The target is a bacterial archease domain-containing protein.

Target sequence: MANDQRYRTFNRSSDLAVKIFGKTQAELFANSAFALFDIMTDVKTIDLHDHLPLEVEGADRDDLMVNWMRELLYLYQGSGYLLKEFQVHEVKDNYIRGEVRGEKFDPDRHEIQREIRAVVPHHGRMEKTGDRWTAQVVLEL

Starting minibinder sequence: QIKSTVTEEEFKEILEQFAELRRSPNFKDPESQKKMAYLHKKSEEYWDAKREEQREEIRKRREELQ

Backbone model:
């Protein structure tokens, strides 16, 4: 009861709807990043060898969430990074800055359980309900 | 302006090839690593185009708000 989930998934045929939770907007963005990698692999197998700064822009907060998650997906798809820790330093209406930590994929230590093709907007409205923030996105598998 | 030649369909094929290579017992072989580098390069081209699309959309929306 006391510990909030970071995210929850809802399976569809070829898509995965994801609801993300956070006590602050910074935590919401960090938890969205965590959700992406926790869905793809067993995050316990990821070591913290590498540290990457990350800056992302968006037209508004909902666009920013999608762009943030897309950039994280790019780090995996384009550069081979599996990421485990996410620190968000600054969140503005159209800008986010943070740092991410993990390592490059190693077949001796990592297994990809689910490939994610894209992050798309769908009910991706960021809302504050009570004392917490929520957002929704869709992951195309 | 988008100038990338990597289509959505080509990008899906790239992702399938990544998945195949990651599962291969030969992943660390020089030939597999060369193919991995090629796929990363093509993926970077795709993502560069997508980033430019996002930047252009942001510029347009900011101009509309002024």
């Amino acid at each position: 009861m006391a510990n909030d989930q970071r995210y929850r998934t809802f399976n569809r045929s070829s898509d995965l709807a994801v609801k993300i939770f956070g006590k602050t907007q910074a935590e919401l963005f960090a938890n969205s990043a965590f959700a992406l990698f926790d869905i793809m692999t067993d995050v316990k197998t990821i070591d913290l060898h590498d540290h990457l700064p990350l800056e992302v822009e968006g037209a508004d907060r909902d666009d920013l969430m999608v762009n943030w998650m897309r950039e994280l997906l790019y780090l995996y798809q384009g550069s081979g990074y599996l990421l485990k820790e996410f620190q968000v330093h600054e969140v503005k209406d159209n800008y986010i800055r943070g740092e991410v930590r993990g390592e490059k994929f190693d077949p001796d230590r990592h297994e990809i359980q689910r490939e994610i093709r894209a992050v798309v907007p769908h009910h991706g409205r960021m809302e504050k309900t009570g004392d917490r923030w929520t957002a929704q996105v869709v992951l195309e598998l | 302006q988008i100038k990338s030649t990597v289509t959505e369909e080509e990008f899906k094929e790239i992702l399938e090839q990544f998945a195949e290579l990651r599962r291969s017992p030969n992943f660390k072989d020089p030939e597999s690593q060369k193919k991995m580098a090629y796929l990363h390069k093509k993926s970077e081209e795709y993502w560069d185009a997508k980033r430019e699309e996002q930047r252009e959309e942001i510029r347009k929306r900011r101009e509309e708000l002024q």

Every structure and outcome here is a computer prediction rather than a laboratory measurement.

## Variant 1: F11Y+H40E+W47Y

The F11Y+H40E+W47Y variant has predicted binding on par with that of the starting design, which remains the parent, the best design so far. Tyr11 hydrogen-bonds to the target's Gln77, where Phe11 only packed. Glu40 loses the histidine's hydrogen bond to the target's Gly78 backbone, and Tyr47 keeps only Tyr74 of the tryptophan's target partners, dropping Arg70, Leu73 and Gln77. Gains and losses may cancel.

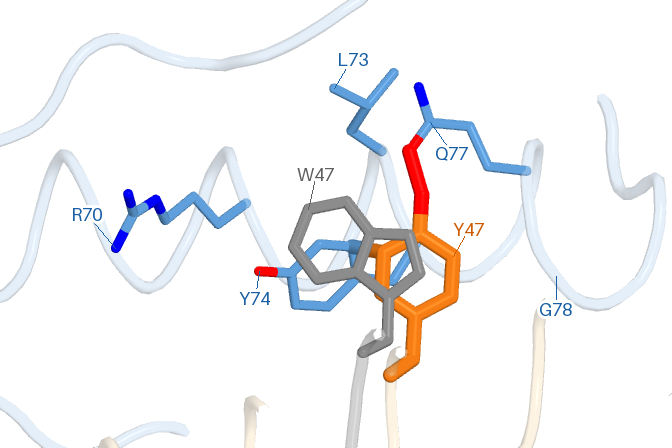
W47Y, with the old side chain in gray, the new one in orange, and target residues including Arg70, Tyr74 and Gln77 in blue. Only one of the repeated predictions is pictured each time, with dashes for its possible hydrogen bonds; the text goes by what most predictions agree on, which may be fewer bonds.

## Variant 2: R22N

If we introduce R22N, the prediction is much looser binding. Arg22, on the binder's first helix, forms a salt bridge with the target's Glu115, hydrogen-bonds to Tyr76, and lies against Tyr76 and Phe105. With asparagine there, the binder cannot be placed reliably. A short, neutral side chain probably cannot replace arginine's reach and charge.

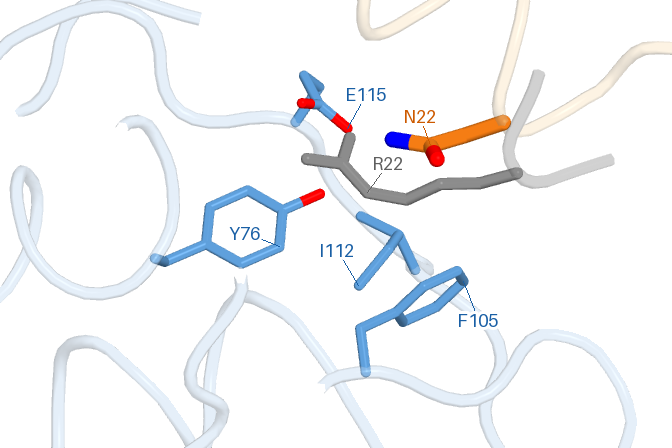
R22N beside the target's Tyr76, Phe105 and Glu115.

## Variant 3: R22K+K28M

Should the binder carry R22K+K28M, its affinity is expected to fall sharply. Lys22 keeps the charge but lacks arginine's flat, hydrogen-bonding head. In the binder's loop, Met28 removes the charge that paired with the target's Asp106 and Asp108. No dependable binding arrangement emerges, and either mutation could be responsible.

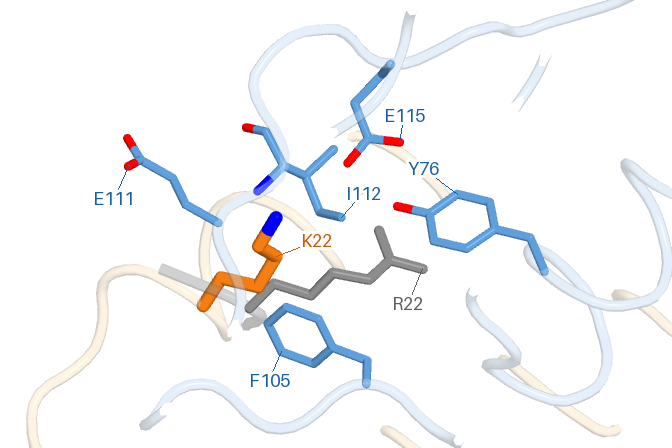
R22K, overlaid on the parent's pose, near the target's Tyr76, Phe105 and Glu115.

## Variant 4: R51G

Carrying R51G, the modelled complex appears far less stable than the parent's. Arg51, on the binder's second helix, pairs with the target's Glu71 and rests against Tyr74. Glycine can do neither and also tends to destabilize helices. Both effects could matter, though the variant's placement is too uncertain to tell.

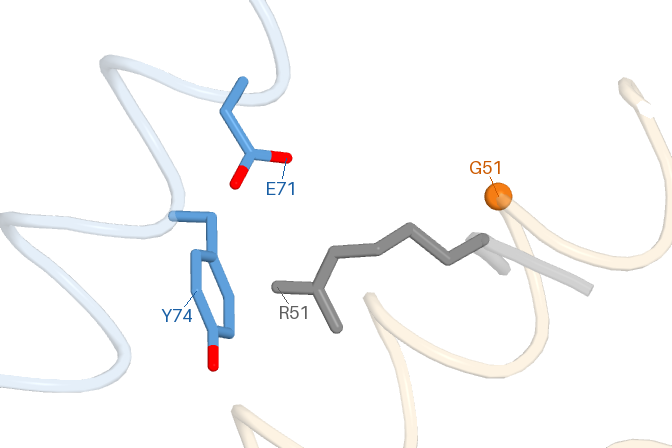
R51G opposite the target's Glu71 and Tyr74.

## Variant 5: L15Q+R62T

With L15Q+R62T in place, the binder is predicted to underperform the parent. Leu15 sits against the target's Gln77 and Arg117, whereas Gln15 keeps only Gln77. Arg62 merely grazed the target's Gly58 and Asn94, and Thr62 makes no lasting contact. Lost leucine packing seems the likelier cause, although the mutations are not separated here.

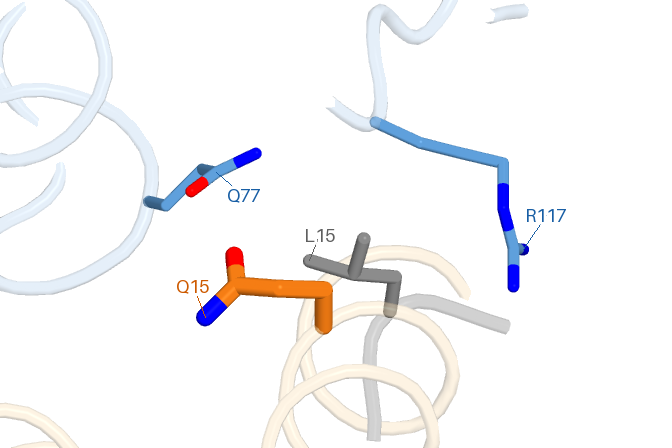
L15Q with the target's Gln77 and Arg117.

## Variant 6: F18Y

For the F18Y variant, computed binding is weaker than the parent's. Phe18 only brushes the target's Gln77, yet adding a hydroxyl leaves the binder's position uncertain. The contacts do not explain this result.

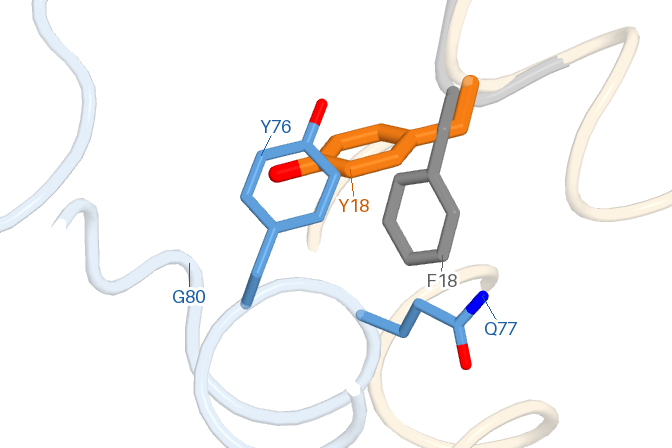
F18Y near the target's Tyr76, Gln77 and Gly80.

## Variant 7: A19M+Q54R

If we introduce A19M+Q54R, we see tighter predicted binding. Arg54 keeps the glutamine's contact with the target's Asn67 and adds a salt bridge to Glu71, giving that acid a second positive partner alongside the binder's Arg51. Met19 touches the target's Glu115, as alanine did, and also reaches Arg117.

That target arginine gains a salt bridge from the binder's Glu16 and is no longer close to the like charge of the binder's Lys12. Better charge pairing plausibly outweighs some lost contacts with the target's Gln77. Both mutations pass into the new parent.

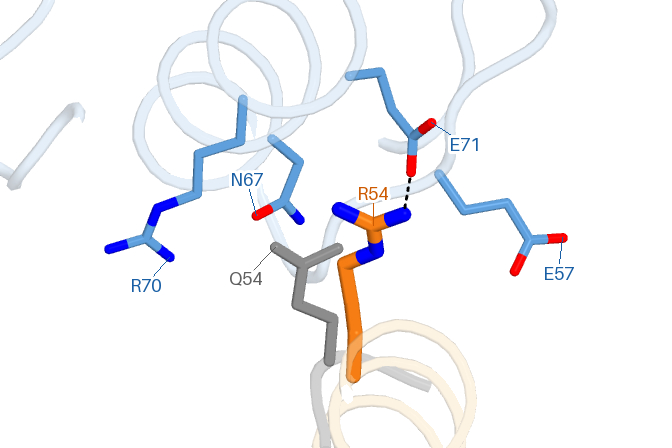
Q54R among the target's Asn67, Arg70 and Glu71.

## Variant 8: R22L+R51Y

Should the binder carry R22L+R51Y, its predicted affinity drops steeply. Leucine and tyrosine offer bulk, but neither can replace the arginines' salt bridges to the target's Glu115 and Glu71. The binder finds no convincing placement, just as when either arginine was replaced alone.

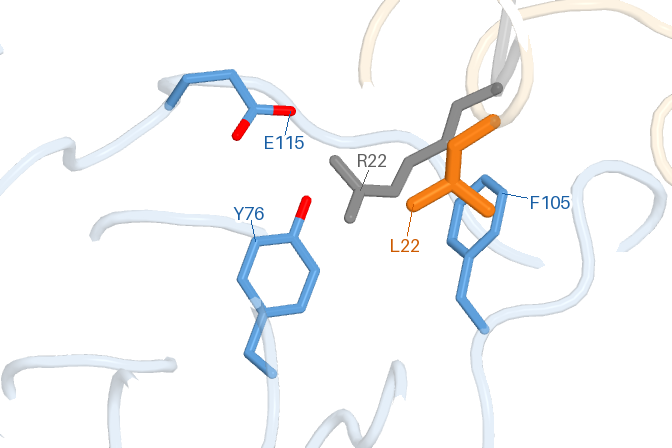
R22L, overlaid on the parent's pose, with the target's Tyr76, Phe105 and Glu115.

## Variant 9: F18Q+R51P+R54V

Carrying F18Q+R51P+R54V, the complex is computed to be much less stable than the parent's. Both arginines that paired with the target's Glu71 are gone, as is the ring that lay against its Gln77. Proline may also distort the second helix. With no trustworthy structure, these costs cannot be untangled.

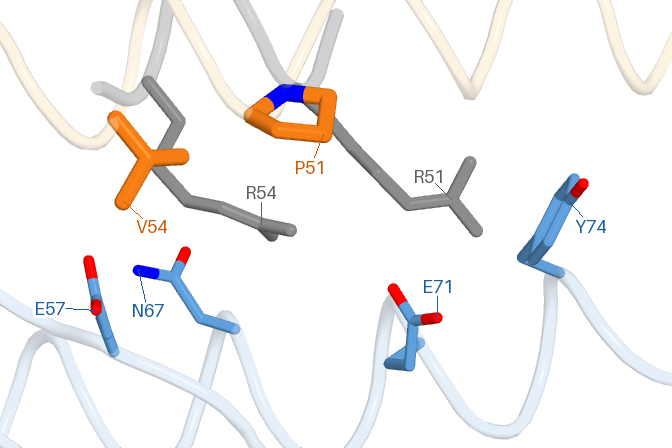
R54V and R51P facing the target's Asn67, Glu71 and Tyr74.

## Variant 10: W47F

With W47F in place, the binder is predicted to outbind the parent by a wide margin. The parent's Trp47 leans on the target's Tyr74, and Phe47 keeps that contact while adding Gly78. Because glycine has no side chain, a compact, nonpolar ring may settle closer to the target helix here. This single mutation is carried forward.

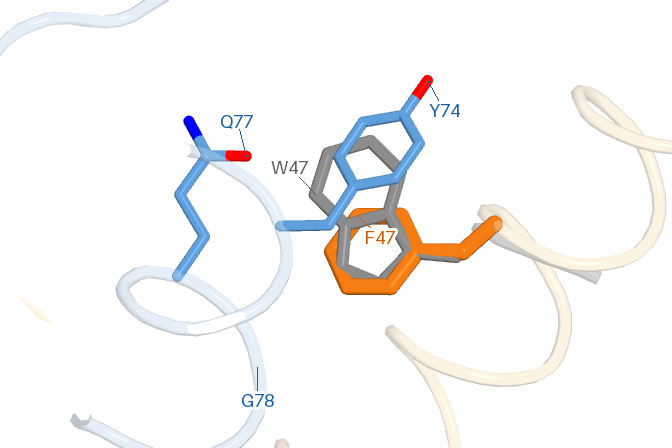
W47F against the target's Tyr74, Gln77 and Gly78.

## Variant 11: F11Y

The F11Y variant has far weaker predicted binding than the parent. Phe11 only skims the target's Gln77, while Tyr11 hydrogen-bonds to it, so the contacts do not account for the loss. The same mutation was part of the neutral first variant, which suggests that its effect depends on the surrounding residues.

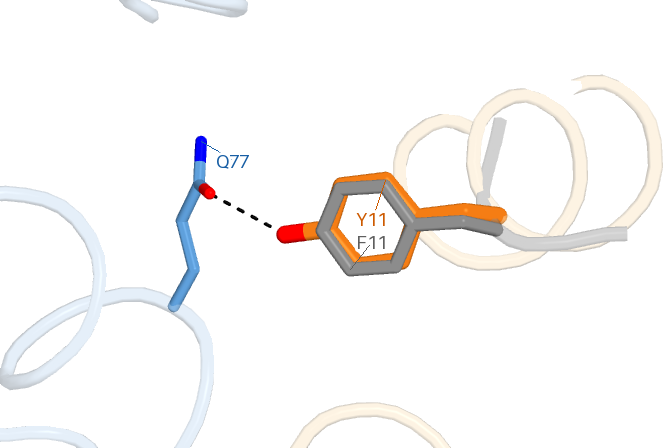
F11Y next to the target's Gln77.

## Variant 12: M19Y+E44L+R61Y

If we introduce M19Y+E44L+R61Y, much looser binding is expected. Tyr61 gives up the charge with which Arg61 engaged the target's Asp60. Tyr19 puts a rigid ring where flexible methionine met the target's Glu115 and Arg117, while Glu44 had no stable target contact to lose. The binding geometry becomes uncertain, and no one mutation can be blamed.

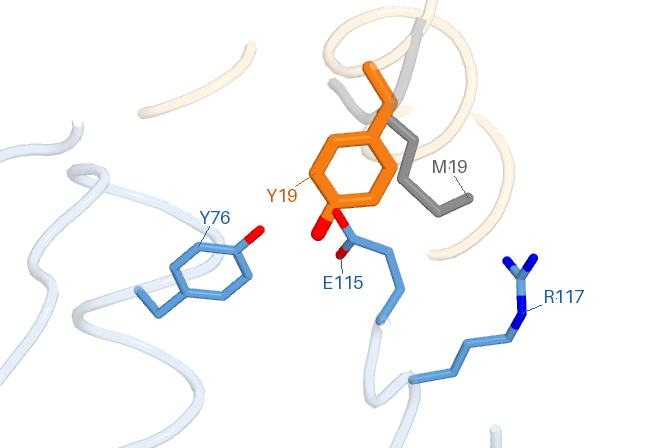
M19Y, overlaid on the parent's pose, near the target's Tyr76, Glu115 and Arg117.

## Variant 13: F27M+H40M

Should the binder carry F27M+H40M, its computed affinity falls a long way. Met27 still meets the target's Phe105 and Pro107, though perhaps less snugly than an aromatic ring. Met40 stays against the target's Gly78 but loses the histidine's hydrogen bond to its backbone. The binder's Arg22 also loses hydrogen bonds to the target backbone. Either mutation could contribute.

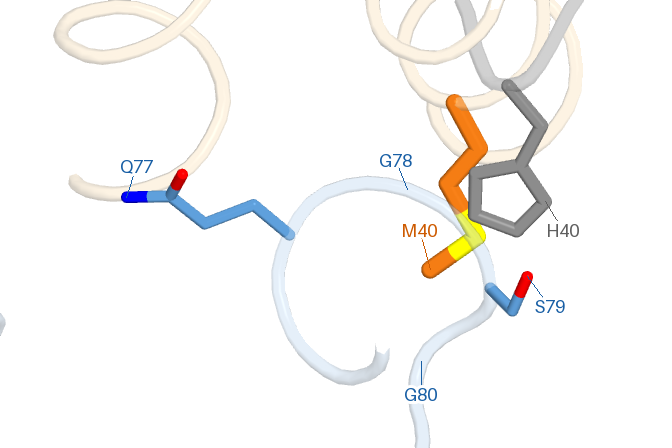
H40M beside the target's Gly78, Ser79 and Gly80.

## Variant 14: K12Q+F18L+M19A

Carrying K12Q+F18L+M19A, the modelled complex appears more stable than the parent's. Lys12 had no consistent contact, whereas neutral Gln12 hydrogen-bonds to the target's Arg117. Leu18 gives up most of the phenylalanine's packing against the target's Gln77 and Gly78, and the restored Ala19 touches only its Glu115.

Placing a hydrogen-bond acceptor instead of a positive charge near an arginine may explain the gain. The binder's Arg22 and His40 again lose their hydrogen bonds to the target backbone, so these look dispensable. All three mutations enter the parent.

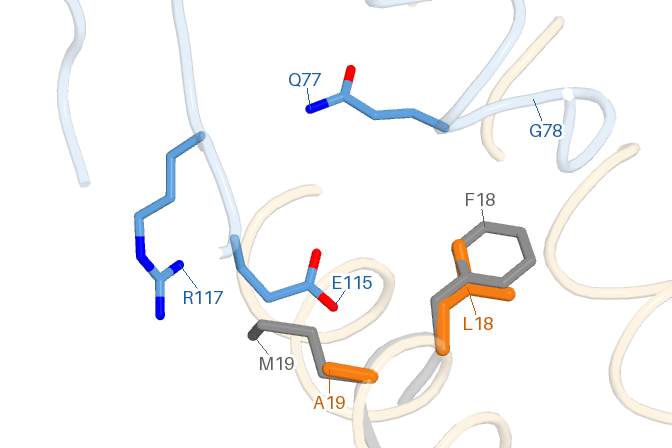
M19A and F18L with the target's Gln77, Gly78, Glu115 and Arg117.

## Variant 15: L15T

With L15T in place, the binder is predicted to fall far short of the parent. Leu15 spans the target's Gln77 and Arg117, but Thr15 hardly reaches Gln77. As with glutamine earlier, a polar replacement loses the Arg117 contact, suggesting that this site needs leucine's nonpolar shape.

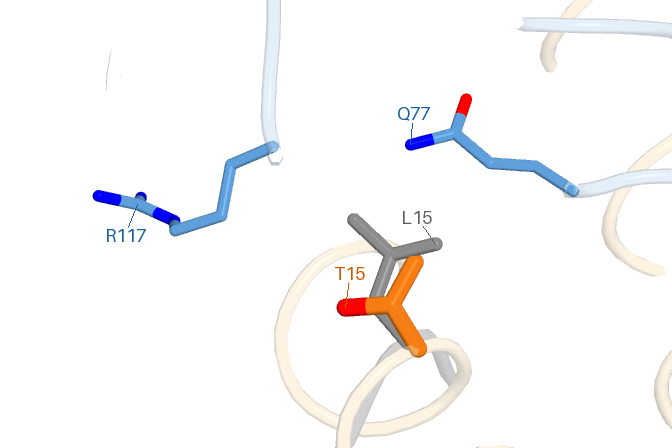
L15T near the target's Gln77 and Arg117.

## Variant 16: K28N+H40E

For the K28N+H40E variant, modelled binding is weaker than the parent's. Asn28 loses the lysine's salt bridges to the target's Asp106 and Asp108, along with its contact with Pro107. Glu40 only grazes the target's Gly78 and Ser79, where histidine packed. The lost charge pairs are a plausible cause, though contacts along the binder's first helix also slip.

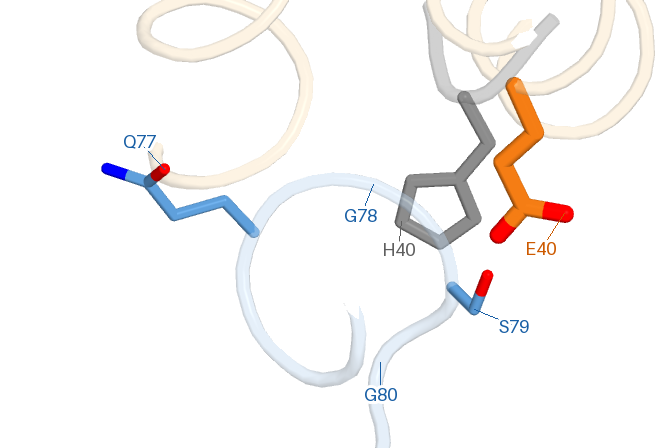
H40E near the target's Gln77, Gly78 and Ser79.

## Variant 17: F11Y+F27Y

If we introduce F11Y+F27Y, predicted binding becomes much looser. Tyr27 keeps the phenylalanine's contacts with the target's Phe105 and Pro107, but the binder's neighboring Lys28 loses its hold on Asp106 and Pro107. Position 11 stays at the edge of the interface. Since F11Y alone was costly earlier, F27Y need not be the cause.

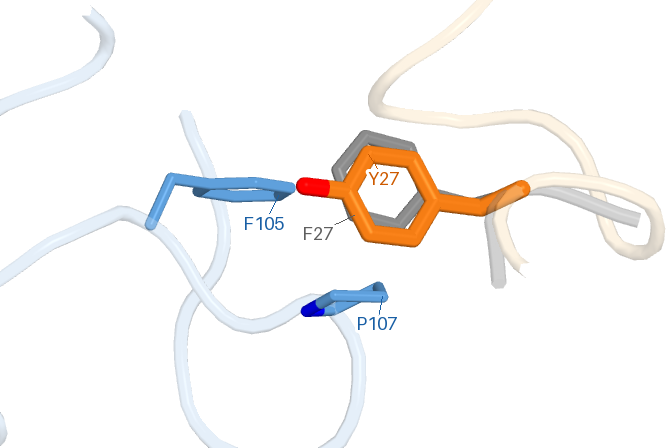
F27Y against the target's Phe105 and Pro107.

## The best design and what the target favors

Variant 14 is the best overall, with far stronger predicted binding than the starting design. It differs from the start by K12Q+F18L+W47F+Q54R, since A19M was later reversed.

Final sequence: QIKSTVTEEEFQEILEQLAELRRSPNFKDPESQKKMAYLHKKSEEYFDAKREERREEIRKRREELQ

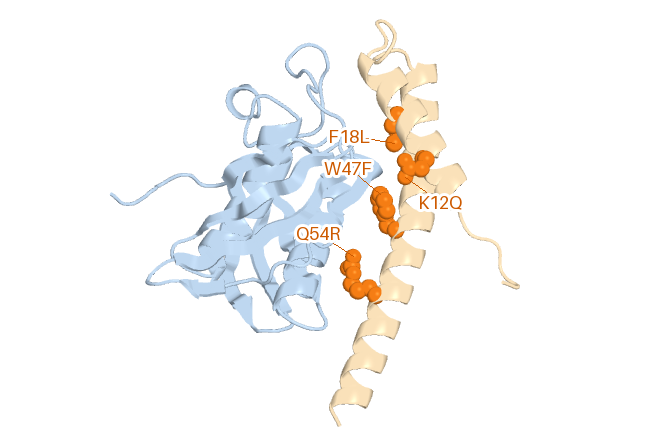
The final complex, with the target in pale blue, the binder in pale orange, and side chains that differ from the start as orange spheres.

The predictions favor long, positive side chains opposite the target's acids. The binder's Arg22 pairs with Glu115, Lys28 with Asp106 and Asp108, Arg51 and Arg54 with Glu71, and Arg61 with Asp60. The evidence is clearest for Arg22 and Arg51, each of which was replaced alone. Around the target's positive Arg117, the favored binder instead offers neutral Gln12 and acidic Glu16.

Nonpolar fit matters too. Single mutations support the binder's Leu15 against the target's Gln77 and Arg117, and phenylalanine over tryptophan at binder position 47, against the target's Tyr74 and Gly78. The binder's Phe27 and His40 also look worth keeping, although they were only changed in combinations.

The predictions argue against shortening or neutralizing the binder's salt-bridging residues, making position 15 polar, putting glycine or proline at position 51, or using tyrosine at position 11 or 18.